Arginine is the signature residue of this site on a MerR family transcriptional regulator from Actinomycetes, recurring across helices, strands and loops. The target's sequence is: MRIGELSRRTGVSPRLLRYYEEQGLLRSERDANGYRRYHPGAAERVGRIREFLAAGMTTETIRTLLPCAQGGPGLLTCEHSVQVMGDELARLDEQMAELRRRKEALLGVTKAMDARRREDEALAGAALRSA

The first working design is a 94-residue helical minibinder: MSRIEELKERAKEILKNIDYNDKEDLKAALKLLDDLYDVFENEEFDDKADFEFLDSALDRLDEGVTKHILKAAKEAIDGDIEKYFALYDKLGEE

The two are predicted to dock like this:
């Protein structure tokens, strides 16, 4: 199929499909007239690539998983795939912990700011009453 | 002038002095890329030299735009490449 049909079937722009190809995740061939063509299985492969990207995987990591994919979407059965998925989950857990720490720090600053504002308002009100 | 001749002239002009960091140049490149993808899908080329010129122009523009998108995504807090490709695709539609 040509890139336009692949784009329509997957909902992925031609530019992003070309990027996947440049990253070694997708292959095309030139037909006898020089037009770029994709294999019938390309739409399913794009679906798998997008699932892994949505999980936050790098294109390098995804490249290592695609040979382990056997049959349809979500059929990853090799030991390499299990290890990579475990590593990616641990990485996500660490990122979530870091974001949580940053949020708590900002909330602490906001709490201190609110406390200072209340003190300033109380002092201003006391000054007005004594004047 | 045919659609292919129009695209050849646009490609020559854009590639002459394109600055991928300039918003208007980037918009023009994105619009041309969309038209080039449409032409390669829907048109028959009579001249092999025209085909080869526009195919090469497509590759050069796509490479330059992609490098810009990747830089923008890398500098963002989330680093979401697909989000940035989608943002720049919409820019080319205007």
């Amino acid at each position: 199929m040509r890139i336009g049909e692949l784009s329509r079937r997957t909902g992925v722009s031609p530019r992003l499909l070309r990027y996947y190809e440049e990253q070694g995740l997708l292959r095309s061939e030139r037909d006898a007239n020089g037009y770029r063509r994709y294999h019938p299985g390309a739409a399913e492969r794009v679906g798998r690539i997008r699932e892994f990207l949505a999980a936050g995987m790098t294109t390098e990591t995804i490249r290592t998983l695609l040979p382990c994919a056997q049959g349809g979407p979500g059929l990853l059965t090799c030991e390499h795939s299990v290890q990579v998925m475990g590593d990616e989950l641990a990485r996500l857990d660490e990122q979530m912990a870091e974001l949580r720490r940053r949020k708590e720090a900002l909330l602490g600053v906001t709490k201190a700011m609110d406390a200072r504002r209340r003190e300033d308002e109380a002092l201003a009100g006391a000054a007005l009453r004594s004047a | 002038m045919s659609r292919i001749e129009e695209l050849k002239e646009r490609a020559k002009e854009i590639l002459k002095n394109i600055d991928y960091n300039d918003k208007e140049d980037l918009k023009a490149a994105l619009k041309l890329l969309d038209d080039l993808y449409d032409v390669f899908e829907n048109e028959e080329f009579d001249d092999k030299a025209d085909f080869e010129f526009l195919d090469s122009a497509l590759d050069r523009l796509d490479e330059g735009v992609t490098k810009h998108i990747l830089k923008a995504a890398k500098e963002a807090i989330d680093g979401d490449i697909e989000k940035y490709f989608a943002l720049y695709d919409k820019l080319g539609e205007e």

All structures and binding effects here are computed, not measured. Every replacement is made in the binder.

## Variant 1

What do F to A at position 51 and I to V at position 69 do?

Prediction: They greatly destabilize the complex, leaving no reliable pose. F51 rests against target G34 and Y35, packing that alanine probably cannot supply. I69 has no stable contact, but may share the blame.

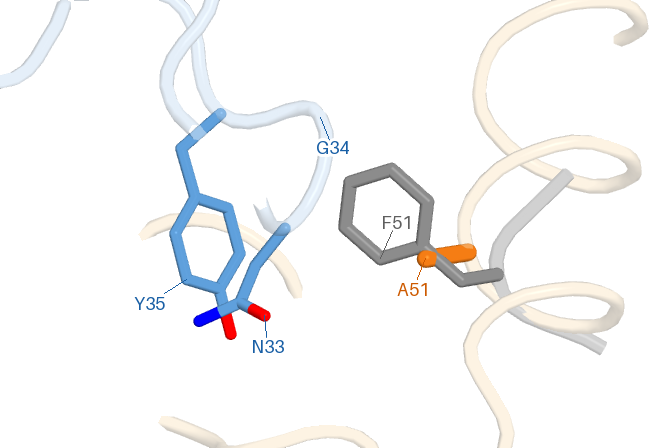
F to A at position 51 (old side chain gray, new orange) beside target N33, G34 and Y35 (blue). Dashes in these pictures mark polar contacts in a single prediction; the description keeps to bonds found in a majority of the models.

## Variant 2

How about Y to L at position 37 and F to M at position 85?

Prediction: Binding is much weaker, with no dependable placement. Y37 lies against target I3 and P14, and F85 against target R15, L16 and Y19. Both replacements are hydrophobic, so ring shape may matter.

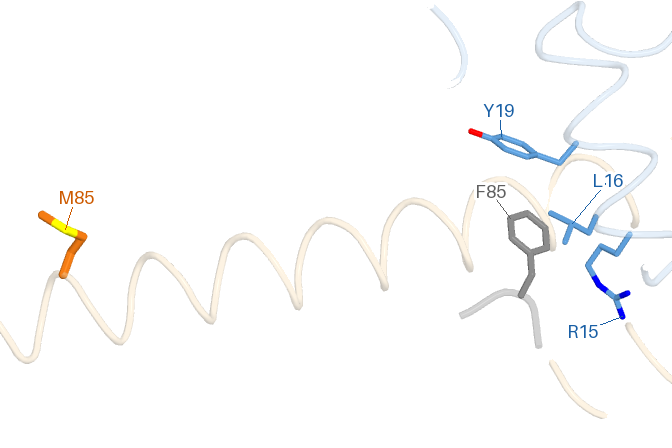
F to M at position 85, overlaid on the earlier pose, near target R15, L16 and Y19.

## Variant 3

What follows from D to E at position 59 and D to S at position 62?

Prediction: The complex is strongly destabilized and its geometry uncertain. D59 forms salt bridges with target R18 and R36, while D62 grazes the site. Glutamate keeps the charge but may misplace it.

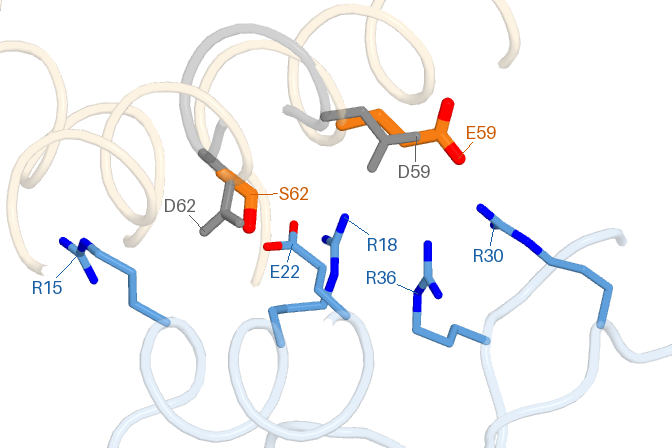
D to E at position 59 and D to S at position 62, overlaid on the earlier pose, near target R18 and R36.

## Variant 4

What about F to L at position 40, D to S at position 62 and E to S at position 82?

Prediction: Binding is far weaker, and no convincing pose emerges. Possible losses include F40's packing against target Y35 and E82's polar bonds to target Y20 and R50.

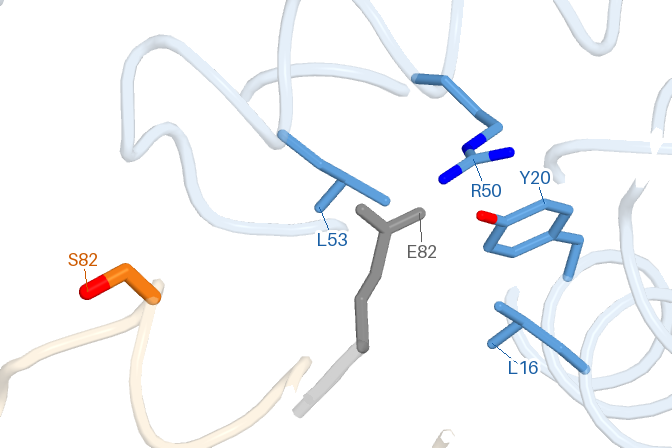
E to S at position 82, overlaid on the earlier pose, near target Y20 and R50.

## Variant 5

How does helix 3 take F to L at position 51 and D to Q at position 55?

Prediction: The pair sharply destabilizes the complex. The new contacts are uncertain, but leucine lacks the ring that meets target G34 and Y35, and neutral glutamine cannot reproduce D55's salt bridge to target R30.

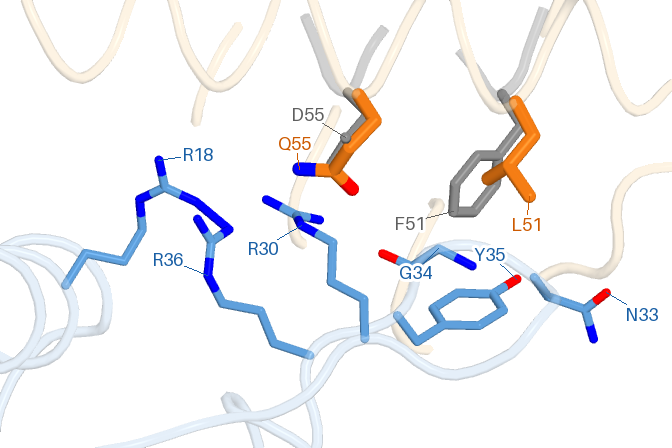
F to L at position 51 and D to Q at position 55, near target R30, G34 and Y35.

## Variant 6

What comes of F to L at position 40 and D to L at position 89?

Prediction: Binding is weaker, without a trustworthy pose. F40's ring is gone, and leucine cannot replace D89's hydrogen bond to target S13 or salt bridge to target R15.

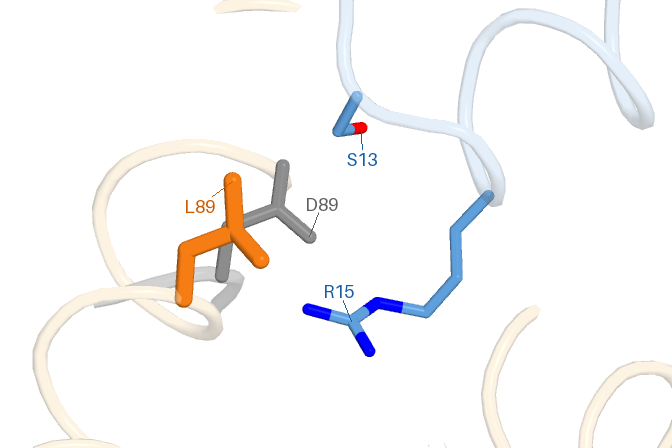
D to L at position 89, near target S13 and R15.

## Variant 7

What do E to D at position 41 and L to E at position 70 bring?

Prediction: They stabilize the complex and enter the working design. The shorter D41 keeps the bonds to target R2 and R8 and hydrogen-bonds to target G4's backbone, perhaps fitting more closely. E70 preserves packing against target Y19, now joined by binder T66.

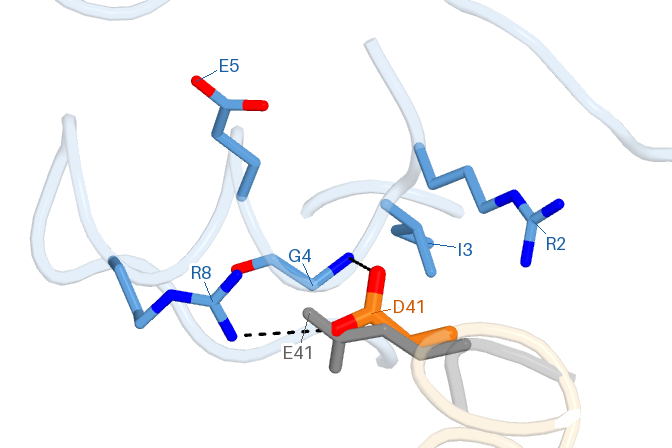
E to D at position 41, near target R2, G4 and R8.

## Variant 8

How do F to W at position 40 and I to L at position 81 fare?

Prediction: Binding is weaker. Both positions keep their contacts, including target Y35 and Y19 respectively. However, D41 loses its backbone bond to target R2, and E82 leaves target L53, suggesting that the new shapes disturb their neighbours.

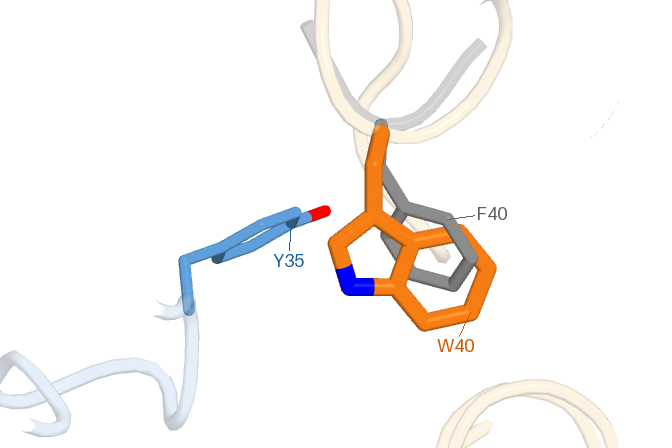
F to W at position 40, beside target Y35.

## Variant 9

What about Y to N at position 37, E to G at position 70 and F to L at position 85?

Prediction: The complex is greatly destabilized. N37 only brushes target I3 and P14, and G70 lets go of target Y19, although L85 keeps its partners. Reduced packing is a plausible cause.

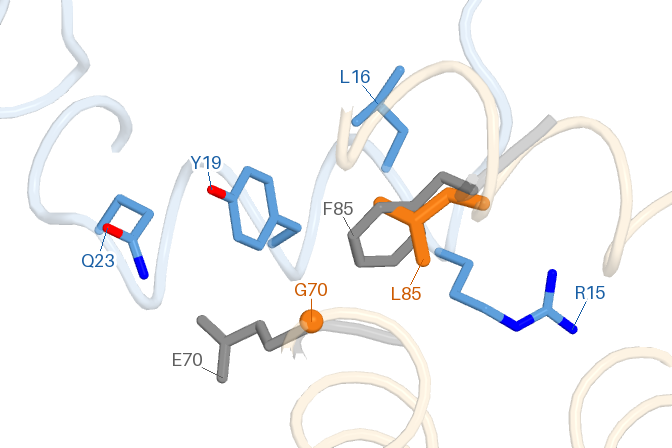
F to L at position 85 and E to G at position 70, near target L16 and Y19.

## Variant 10

What happens with F to V at position 51 and D to Q at position 89?

Prediction: Much weaker binding follows. Valine reaches target G34 but no longer Y35, and glutamine loses the bonds to target S13 and R15. Either loss could be responsible.

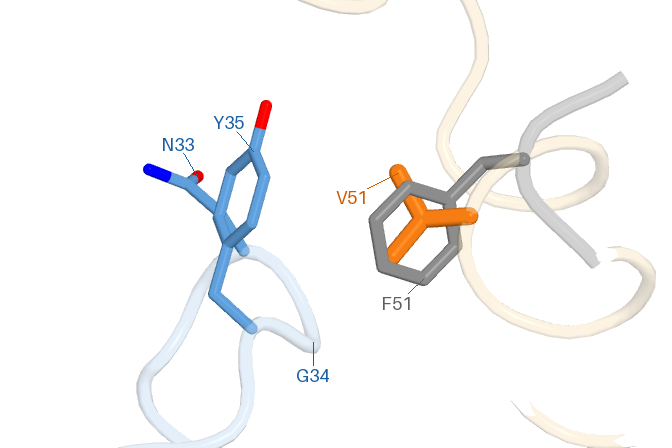
F to V at position 51, near target G34 and Y35.

## Variant 11

How about Y to V at position 37 and D to Y at position 59?

Prediction: They destabilize the complex. Of Y37's partners, the smaller valine retains only target P14. Uncharged Y59 forfeits the salt bridges to target R18 and R36.

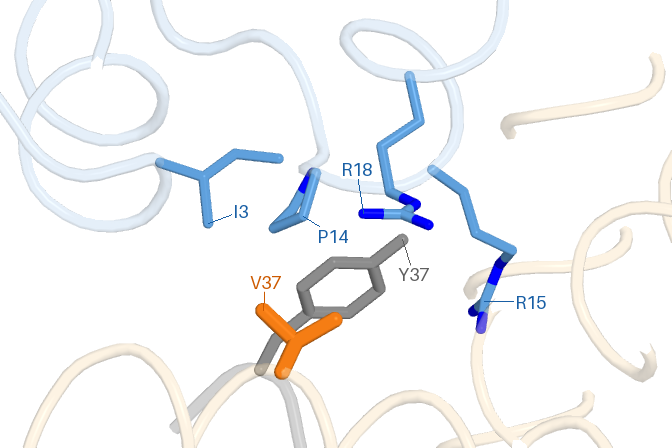
Y to V at position 37, near target I3, P14 and R18.

## Variant 12

In the loops, what do E to Q at position 44 and I to P at position 77 do?

Prediction: Binding is stronger, and both are carried forward. Position 44 still skims target Y35 and position 77 still has no lasting contact, so the contacts do not explain the gain.

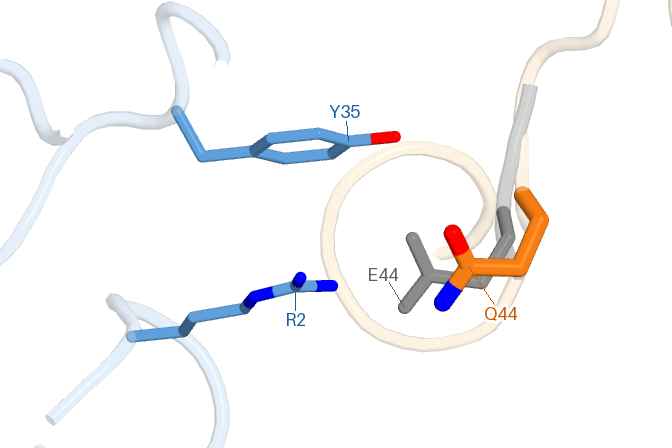
E to Q at position 44, near target R2 and Y35.

## Variant 13

What follows from D to E at position 62, T to N at position 66 and E to W at position 82?

Prediction: Together they stabilize the complex, and the working design adopts them. The longer E62 forms a salt bridge with target R18, and N66 hydrogen-bonds to target E22. W82 trades a hydrogen bond to target Y20 for broad packing across target L16, Y19, Y20, L53 and T59. That largely hydrophobic patch plausibly suits a big ring, though the credit cannot be divided here.

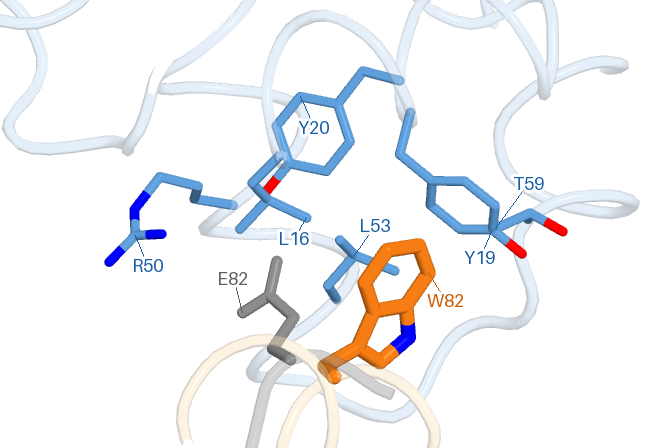
E to W at position 82, among target L16, Y19, Y20, L53 and T59.

## Variant 14

What about D to Q at position 41, E to I at position 43 and Y to D at position 88?

Prediction: Binding is weaker. Q41 keeps the hydrogen bonds to target R2 and G4, I43 gains a backbone bond to target Y35, and position 88 stays peripheral. These contacts offer no clear reason.

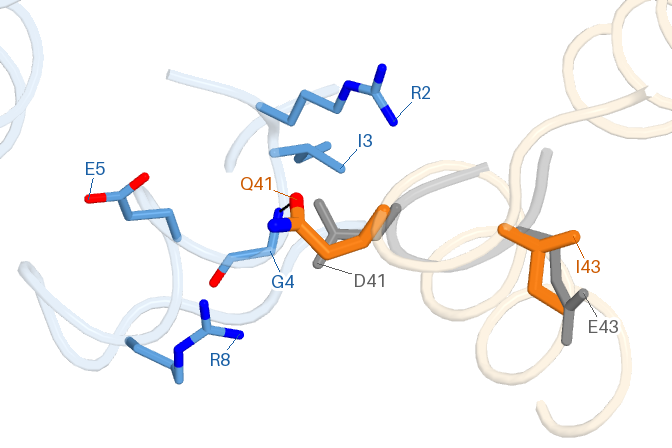
D to Q at position 41 and E to I at position 43, near target R2, G4 and R8.

## Variant 15

How do F to W at position 40 and Y to W at position 88 fare?

Prediction: The pair destabilizes the complex. W88 gains a backbone hydrogen bond to target R15, but W40 loses the packing against target Y35. As in variant 8, tryptophan may fit position 40 awkwardly.

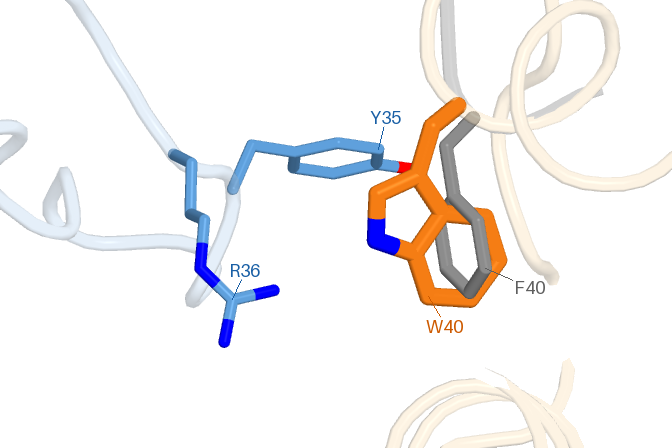
F to W at position 40, near target Y35 and R36.

## Variant 16

What comes of F to L at position 40 and D to Q at position 41?

Prediction: Binding is weaker. Q41 holds on to target R2 and G4, but L40 scarcely reaches target Y35, and binder F45 loses its backbone bond to that tyrosine. F40 may help position the adjoining loop.

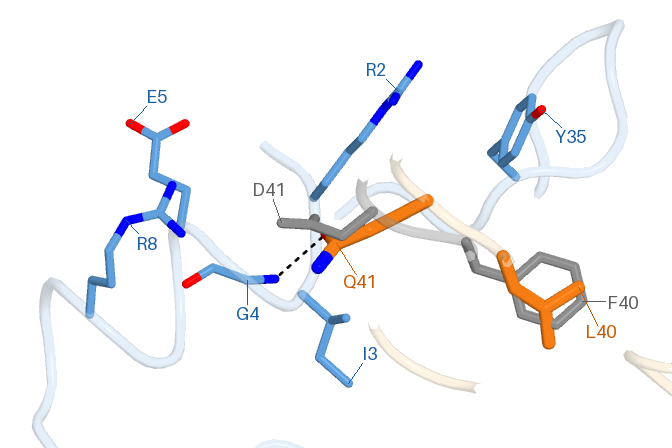
D to Q at position 41 and F to L at position 40, near target R2, G4 and Y35.

## Variant 17

What do F to A at position 51 and W to E at position 82 do?

Prediction: They destabilize the complex. A51 loses target G34 and Y35. E82 restores polar bonds to target Y20 and R50 but gives up target Y19 and T59, so lost packing appears to outweigh those bonds.

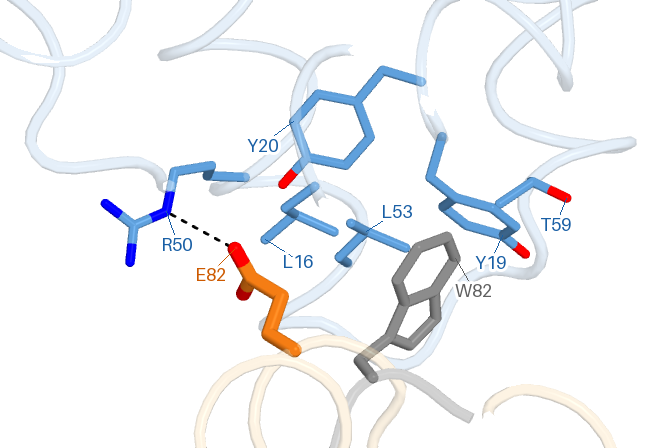
W to E at position 82, near target Y19, Y20, R50 and T59.

## What this target wants

The best design is variant 13, which includes the replacements from variants 7 and 12. Its predicted binding is far stronger than the starting design's: MSRIEELKERAKEILKNIDYNDKEDLKAALKLLDDLYDVFDNEQFDDKADFEFLDSALDRLEEGVNKHIEKAAKEAPDGDIWKYFALYDKLGEE

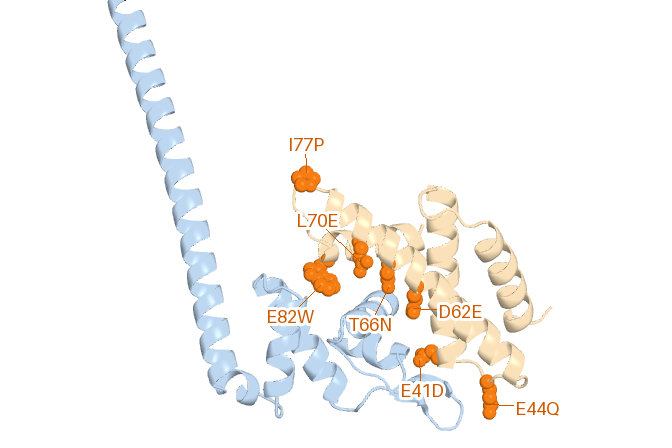
The final complex, with the target pale blue, the binder pale orange and side chains changed from the start as orange spheres.

Because replacements come in groups, preferences at single positions are inferences. The predictions favor aromatic rings on the binder: Y37 against target P14, R15 and R18, F40 and F51 against target Y35, and W82 and F85 over target L16 and Y19.

They also favor acids facing the target's arginines, with D55, D59 and E62 at the R18, R30 and R36 cluster, and D89 at R15. The short polar D41 and N66 supply hydrogen bonds to target G4 and E22 respectively.

The modelled results argue against shrinking those rings, enlarging F40 to tryptophan, or removing the charge at binder positions 55, 59 and 89.